Q: The starting design is an antibody Fv against a DNA replication/recombination mediator RecO N-terminal domain-containing protein from Actinomycetota.

The target is: MPPYSARALVLRKTKLGETDLILTLLAEDGRQLRAVARGARKPGSRFGARLEPGAVGDLLLHTGRTLDHVT

The starting design is: VH: QVQLQQSGAELVRPGTSVKMSCKAAGYIFHKERMGWIKQRPGHGLEWIGDIILTSGKANYNEKFKVKATLTADTSSVTAYMQLSSLTSEDSAIYYCTRSGPPYTGYWGQGTLVTVSA VL: DIVMTQSPSSLAMSVGQKVTLSCKSSQSLLESYTKLDYLAWYQQKPGQSPKMLVYFASNRKSGVPDRFIGSGSGTDFTLTISSVQAEDLADYFCQQDVTTPLTFGAGTKLELK

A model of the two together, with the target as the first chain:
Amino acid sequence: MPPYSARALVLRKTKLGETDLILTLLAEDGRQLRAVARGARKPGSRFGARLEPGAVGDLLLHTGRTLDHVT
Amino acid sequence: QVQLQQSGAELVRPGTSVKMSCKAAGYIFHKERMGWIKQRPGHGLEWIGDIILTSGKANYNEKFKVKATLTADTSSVTAYMQLSSLTSEDSAIYYCTRSGPPYTGYWGQGTLVTVSA
Amino acid sequence: DIVMTQSPSSLAMSVGQKVTLSCKSSQSLLESYTKLDYLAWYQQKPGQSPKMLVYFASNRKSGVPDRFIGSGSGTDFTLTISSVQAEDLADYFCQQDVTTPLTFGAGTKLELK
Repeated sequence: MPPYSARALVLRKTKLGETDLILTLLAEDGRQLRAVARGARKPGSRFGARLEPGAVGDLLLHTGRTLDHVT
Repeated sequence: QVQLQQSGAELVRPGTSVKMSCKAAGYIFHKERMGWIKQRPGHGLEWIGDIILTSGKANYNEKFKVKATLTADTSSVTAYMQLSSLTSEDSAIYYCTRSGPPYTGYWGQGTLVTVSA
Repeated sequence: DIVMTQSPSSLAMSVGQKVTLSCKSSQSLLESYTKLDYLAWYQQKPGQSPKMLVYFASNRKSGVPDRFIGSGSGTDFTLTISSVQAEDLADYFCQQDVTTPLTFGAGTKLELK
């Protein structure tokens, strides 16, 4: 499945397992998205603080059947 | 509060149609799906299909593709299922579901359909 | 279609005992992009709609007691109830959500002695 880009506001984060997050996102075009960010809670995560609620940024996503994936 | 409220029980005759509803609370996520599940004693749980609330695009289990028609009203966050050409095999409890966080695992209370001559 | 096979079909237990329920799928439930197993466990008490206990194989839904533990990956999954309580009398189903049609196991009926 092709990736897509979205500029989005992080509305909420939810822990998934030991090292991952599920994000609730509000995209610029009004879509509410949900996506998993794998490894986001690992020490030294490549995401840093960019996934905190209130953060705005450009995200590269893959569409999943029930949950998108931040790449 | 994330709840799914289904329409009331139906007692109907063979050969007719029935349309039931499932109203959801909360936010609609992009490409969010609302699903429909059939349960009969001795037959377990069968997935009928789902519908993407934002687009109205439905996906069906091939077994139910002729029997069921799924529609949605985005503004009221309501999904509908119509069952056609009813037979005694269609007597069941029909559940609606929401998938994916934060709504993962929420099911409606069920709509009992009884098809009786 | 992915066939979901549960065992045992029924089980009688005393309060406090450990229960292990098996669910096996005919194909891997690992989704390639998310790297998650799309396997859920449900509890259904008599006269009620199903209630999700676990999603993505091992993630307990909010409000579900800690005694419910999902584990496994790929094709082999387990729901463990570490110390069965009286209110755990129910049917238990696994369900895959990796590909359509979505499919359920036939269930395990848990009865109390």

How does it sit on the target?

A: All structures and binding effects here come from a prediction model, not from laboratory measurement. Numbering runs sequentially along each chain rather than by an antibody scheme. Binder residues are marked heavy or light, and the rest are the target's.

In CDR-H1, heavy Y27, F29 and H30 lie along the target strand from R31 to R34, while the CDR-H3 backbone hydrogen-bonds to R34. Heavy D50 and light D97 form salt bridges with R65, in a target loop. CDR-L1 reaches V36, R38, H62 and H69, and CDR-L2 covers L16 and L67. Each trial is compared with the parent sequence, the best design so far.

Q: Is binding preserved with light L36→V?

A: No, it's predicted to be reduced. This CDR-L1 leucine rests against L16 and R38. The shorter valine may not reach them, but the variant can't be placed reliably enough to tell. The parent sequence stays.

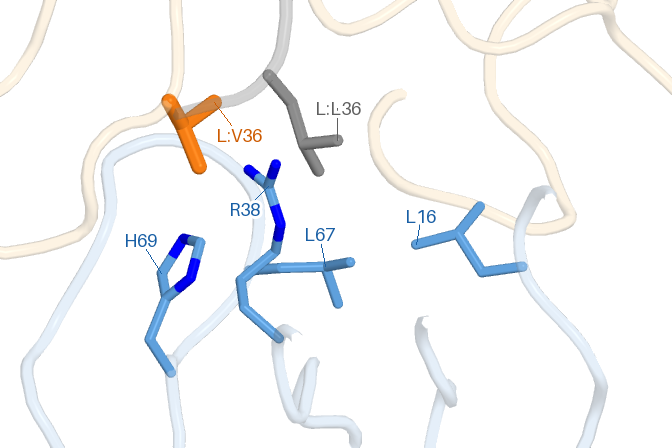
Light L36→V near L16, R38, L67 and H69, with the old side chain gray, the new one orange and target residues blue. Each close-up shows one of several predicted models, with close polar atoms joined by dashes; the discussion ignores those that don't recur across predictions.

Q: Is the variant with heavy P102→F and light N59→R going to bind worse?

A: Yes, far worse in the prediction, so both are dropped. Light N59 touches L16 and hydrogen-bonds to the G17 backbone, while heavy P102 has no stable contact. No dependable complex emerges. Arginine might crowd that spot, or losing proline might loosen CDR-H3.

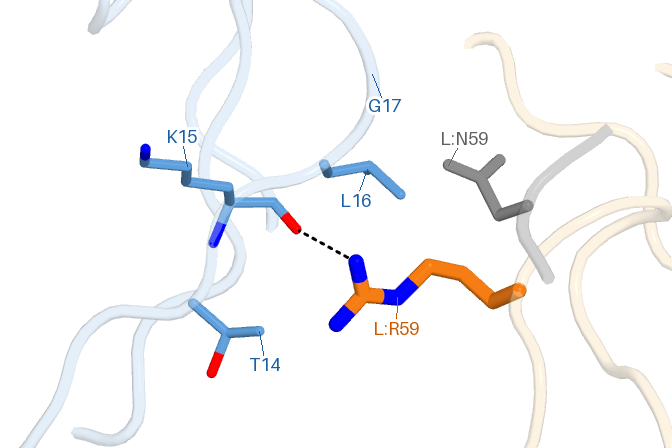
Light N59→R beside target T14, K15, L16 and G17.

Q: Is heavy G100→R with light L102→F worse at binding than the parent sequence?

A: Yes, it's computed to be far worse, and isn't kept. The heavy G100 backbone bonds to R34, and light L102 lies against R65. The new arrangement is uncertain, though a bulky positive side chain beside R34 plausibly brings both crowding and repulsion.

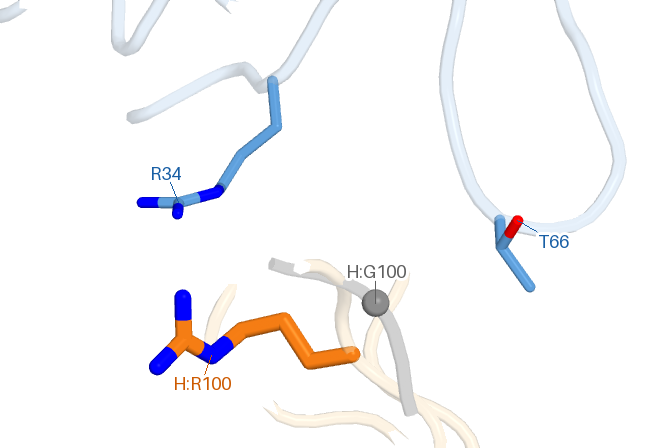
Heavy G100→R with target R34 and T66.

Q: Briefly: heavy F29→Y plus heavy S99→G, and binding?

A: They're expected to impair it, so the parent sequence stands. Heavy F29 nestles against T24, Q32 and R34, and the heavy S99 backbone bonds to R34. An added hydroxyl may fit poorly, or glycine may make the loop too flexible, but there is no trustworthy pose to check.

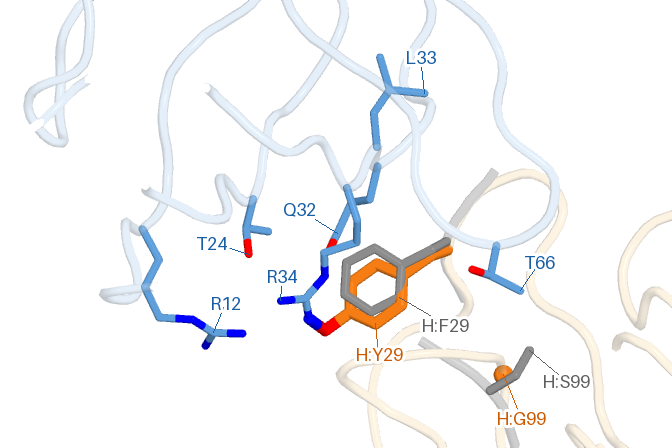
Heavy F29→Y and S99→G among target R12, T24, Q32, R34 and T66.

Q: Is binding better after heavy Y27→N and heavy G100→Y, or not?

A: Not. It's predicted to be worse, and both are discarded. Heavy Y27 leans on Q32, and asparagine offers less surface. The variant's placement is unresolved, but another setback involving a large residue at heavy 100 suggests limited room near R34.

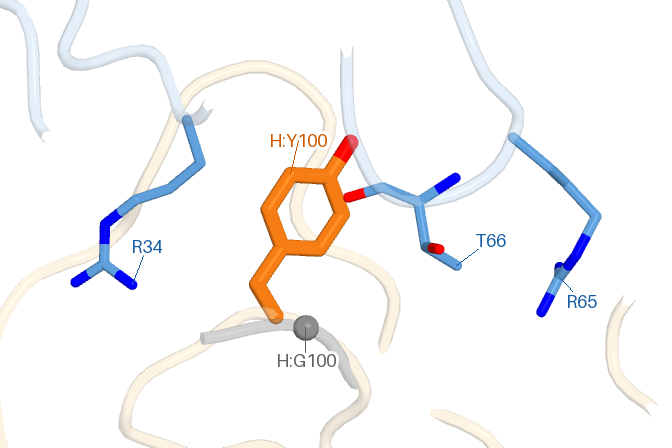
Heavy G100→Y with target R34, R65 and T66.

Q: Is binding preserved with heavy I28→L and light Y55→S?

A: Yes, essentially preserved in the model, and the parent sequence is retained. Either side chain at heavy 28 only grazes Q32. Light Y55, in the framework, brushes L16, and serine loses that touch. Neither position seems to contribute much at this stage.

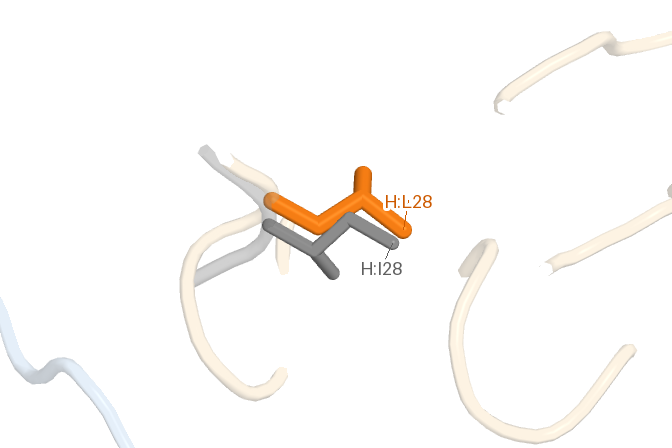
Heavy I28→L, with no target residue near enough to draw.

Q: Is the heavy Y103→D variant going to bind worse?

A: No, it's predicted to bind better. This CDR-H3 tyrosine has no lasting contact, whereas aspartate forms a salt bridge with R34. The charge pairing apparently outweighs heavy P101 losing its contact with I22. The swap enters the parent sequence.

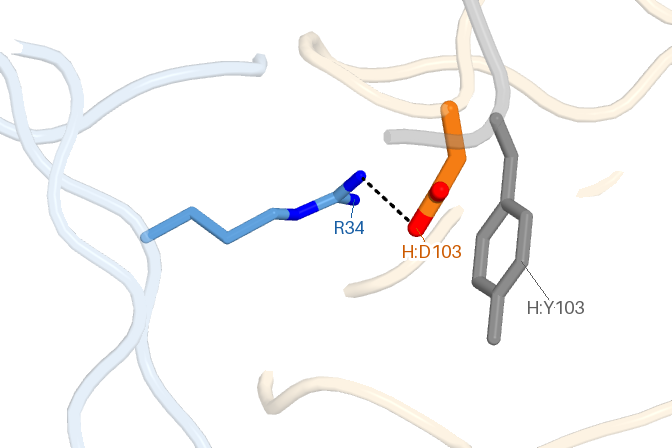
Heavy Y103→D with target R34.

Q: Is heavy E32→N with light F56→V worse than the parent sequence?

A: Yes, modelled binding is worse, and neither is adopted. Heavy E32 holds no steady contact, but light F56 covers L16 and L67. Valine probably covers those hydrophobic residues less well, although the variant's pose is too uncertain to show it.

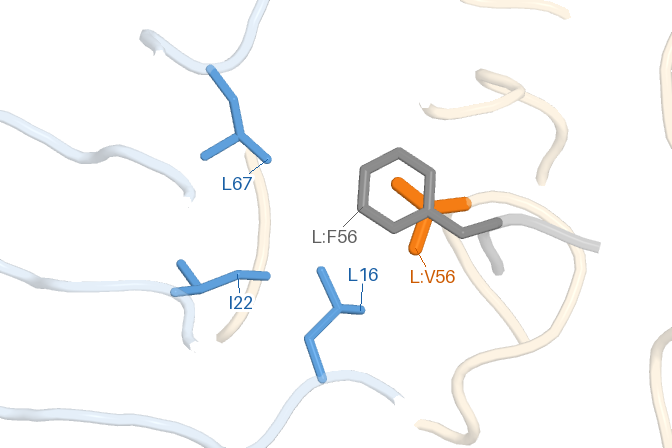
Light F56→V near target L16, I22 and L67.

Q: Briefly: heavy R33→Y plus heavy S99→P, and binding?

A: They impair predicted binding and are left behind. Despite their like charges, heavy R33 lies against R65 and hydrogen-bonds to its backbone, while tyrosine merely skims it. Proline loses the faint contacts of heavy S99 with R34 and T66. The missing hydrogen bond may cost more than relieving the repulsion gains.

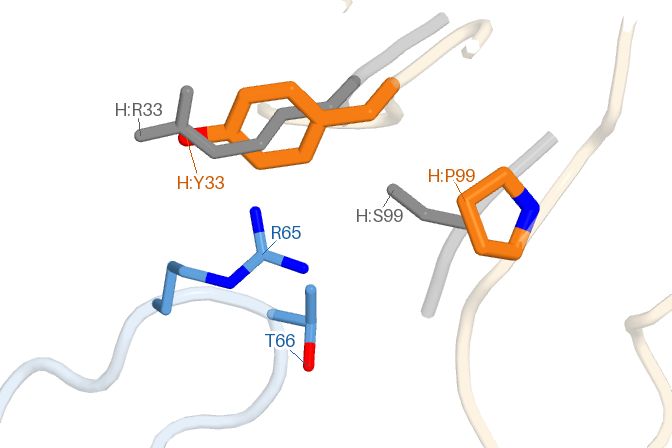
Heavy R33→Y and S99→P with target R65 and T66.

Q: Is binding better after heavy D50→E and heavy G100→A, or not?

A: Better, yes, by prediction, and both carry forward. Glutamate keeps the R65 salt bridge, and alanine keeps the backbone bond to R34. Heavy K31 gains a hydrogen bond to the G64 backbone, heavy P101 meets T66, and the light D97 backbone bonds to R65. Together these small extensions may seat that target loop more snugly.

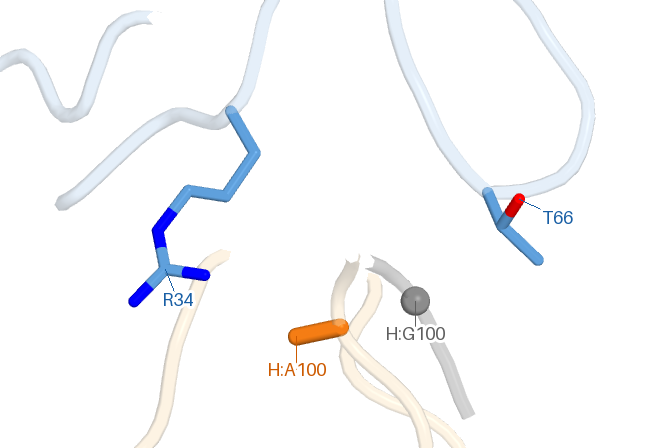
Heavy G100→A with target R34 and T66.

Q: Is binding preserved with heavy P101→L and light Y38→T?

A: Preserved and improved, the model predicts, so both stay. Heavy 101 trades a backbone bond to R34 and contact with T66 for packing against L67. Light 38 goes from grazing T66 and L67 to grazing only T66, and light L36 picks up V36. Heavy K31 loses its bonds to G64 and D68, and heavy A100 its bond to R34. The hydrophobic gains presumably outweigh these polar losses.

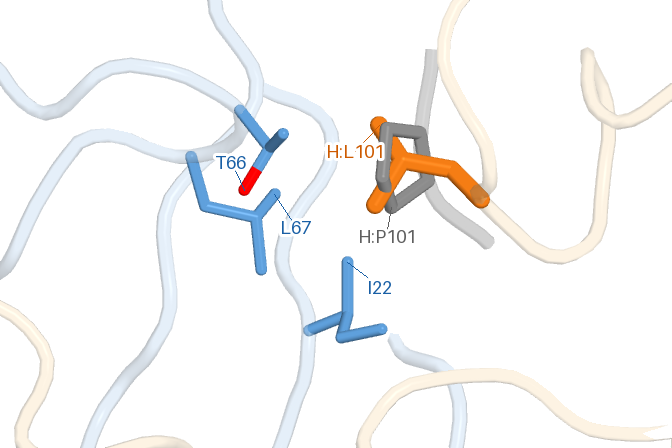
Heavy P101→L near target I22, T66 and L67.

Q: Is the variant with light F56→Y and light L102→S going to bind worse?

A: No, it's expected to bind better and becomes the parent sequence. Light F56 by now rests only on L67, while tyrosine, still aromatic, spans L16 too. Serine gives up just a marginal touch on R65. Elsewhere, heavy H30 hydrogen-bonds to R31, heavy K31 pairs with D68, and the light D97 backbone bond to R65 forms again. Neither swap can be credited alone.

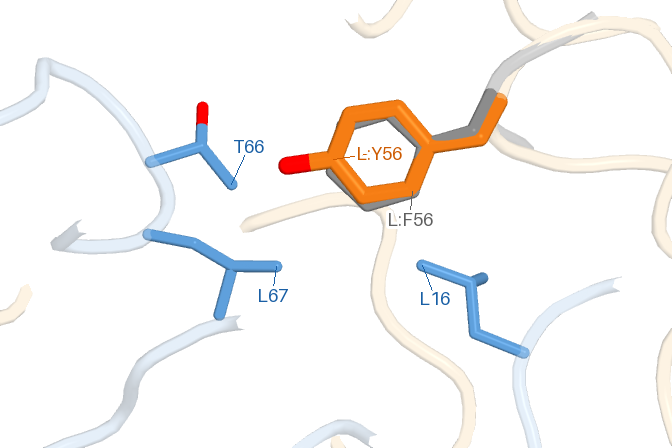
Light F56→Y near target L16, T66 and L67.

Q: Is heavy Y27→D with light Y33→I worse than the parent sequence?

A: No, its computed binding is better, and both are kept. Heavy D27 still lies against Q32, so that contact needs no ring. Light I33 retains the H62 contact and the backbone bond to H69, but shifts its packing from H69 to G64, and light T34 gains L67. A closer CDR-L1 fit may offset losing the heavy H30 bond to R31 and the heavy K31 bridge to D68.

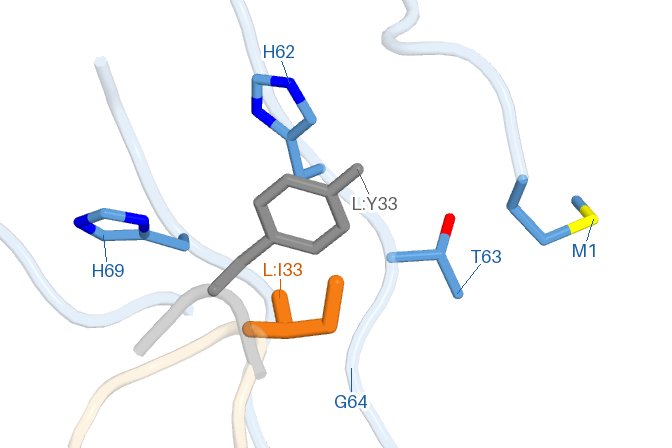
Light Y33→I among target M1, H62, T63, G64 and H69.

Q: Briefly: heavy F29→Q plus light Y56→R, and binding?

A: They're predicted to impair it greatly, so the parent sequence holds. Heavy 29 keeps R34 but loses Q32. At light 56, firm packing on L16 and L67 gives way to glancing contact with them and T66. Flexible polar side chains seem poor substitutes for these rings.

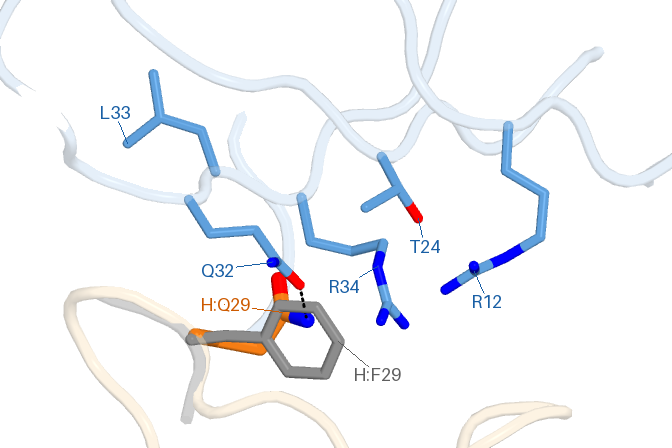
Heavy F29→Q near target R12, T24, Q32, L33 and R34.

Q: Is binding better after light I33→Y and light D97→E, or not?

A: Not. It's modelled as far worse, and both are set aside. The restored tyrosine keeps H62 and the backbone bond to H69 but loses G64. Glutamate keeps the backbone bond to R65 yet loses the salt bridge, suggesting that length matters here as well as charge.

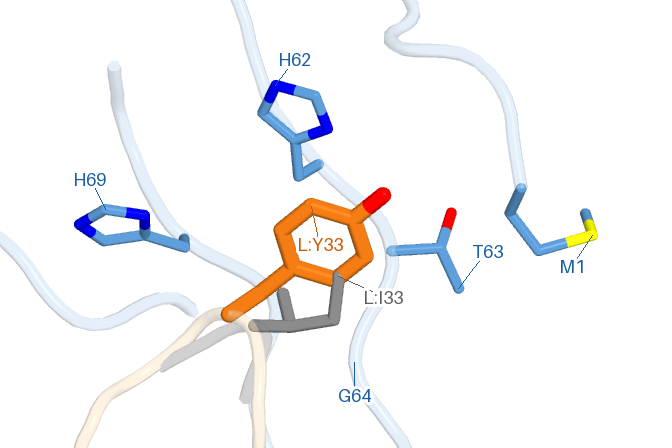
Light I33→Y among target M1, H62, T63, G64 and H69.

Q: Is binding preserved with heavy F29→D and light Y56→Q?

A: No, predicted binding is sharply reduced, and neither is kept. Heavy 29 holds R34 but again loses Q32, while light 56 holds L16 but loses L67. Heavy K31 regains its bonds to G64 and D68, apparently too little to replace the aromatic packing.

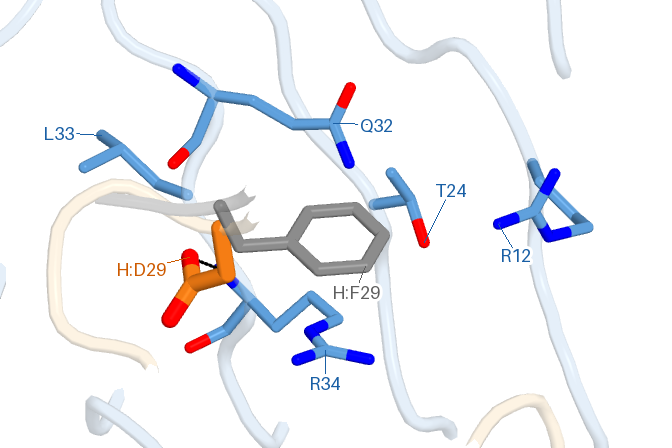
Heavy F29→D near target R12, T24, Q32, L33 and R34.

Q: Is the heavy D103→Y variant going to bind worse?

A: Yes, far worse by prediction, so aspartate stays. In the current parent sequence its salt bridge is with R12. Tyrosine finds no stable partner, heavy R33 loses its bond to the R65 backbone, and light Y56 loses L16. This trial suggests the acid helps steady the wider interface.

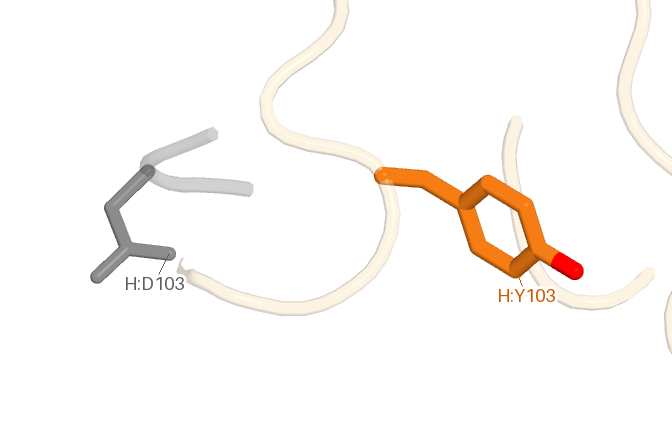
Heavy D103→Y, with the old binder laid onto the new pose and no target residue near enough to draw.

Q: Is heavy R33→S with light V98→L worse than the parent sequence?

A: Yes, it's expected to bind worse, and isn't adopted. Heavy R33 packs against R65 and hydrogen-bonds to its backbone and to T66. Serine does none of this, which is the likelier cause, since light 98 only brushes R65 either way. Heavy D27 gains a hydrogen bond to Q32, seemingly without compensating.

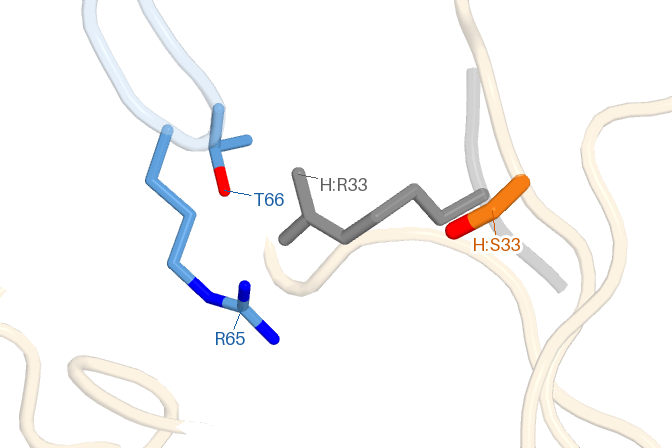
Heavy R33→S with target R65 and T66.

Q: Which design comes out best overall?

A: The one carrying heavy Y27→D, D50→E, G100→A, P101→L and Y103→D, with light Y33→I, Y38→T, F56→Y and L102→S. It is predicted to bind far better than the start, with a confidently modelled interface.

Its sequence is: VH: QVQLQQSGAELVRPGTSVKMSCKAAGDIFHKERMGWIKQRPGHGLEWIGEIILTSGKANYNEKFKVKATLTADTSSVTAYMQLSSLTSEDSAIYYCTRSALPDTGYWGQGTLVTVSA VL: DIVMTQSPSSLAMSVGQKVTLSCKSSQSLLESITKLDTLAWYQQKPGQSPKMLVYYASNRKSGVPDRFIGSGSGTDFTLTISSVQAEDLADYFCQQDVTTPSTFGAGTKLELK

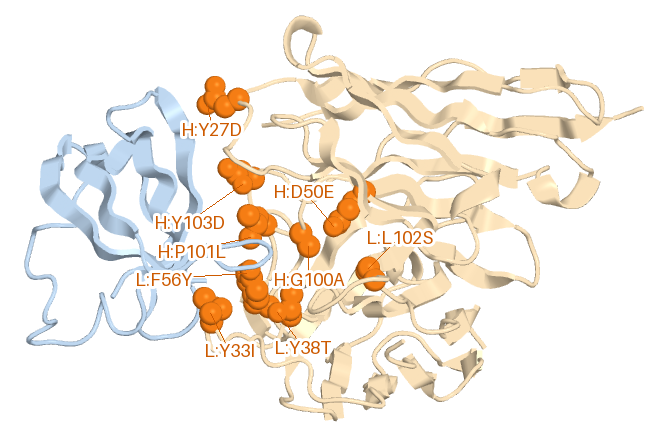
The whole final complex, with the target pale blue, the binder pale orange and side chains that differ from the start as orange spheres.

Q: What does this target want from a binder?

A: The predictions favor acids facing its arginines: heavy D103 at R12, and heavy E50 and light D97 at R65. Heavy 103 is the clearest case, being swapped alone in both directions. Most other preferences are inferred from paired swaps.

They also favor hydrophobic cover over L16, V36 and L67, shared among light L36, an aromatic ring at light 56 and heavy L101. Phenylalanine at heavy 29 suits Q32 and R34, next to the backbone pairing of heavy H30 with Q32. Light I33 fits by H62 and G64, and heavy R33 supplies hydrogen bonds to R65 and T66 despite its charge.

The predictions argue against bulky residues at heavy 100, more polar replacements for heavy F29, removing the ring at light 56, shortening light L36, lengthening light D97, and giving up heavy R33 or heavy D103.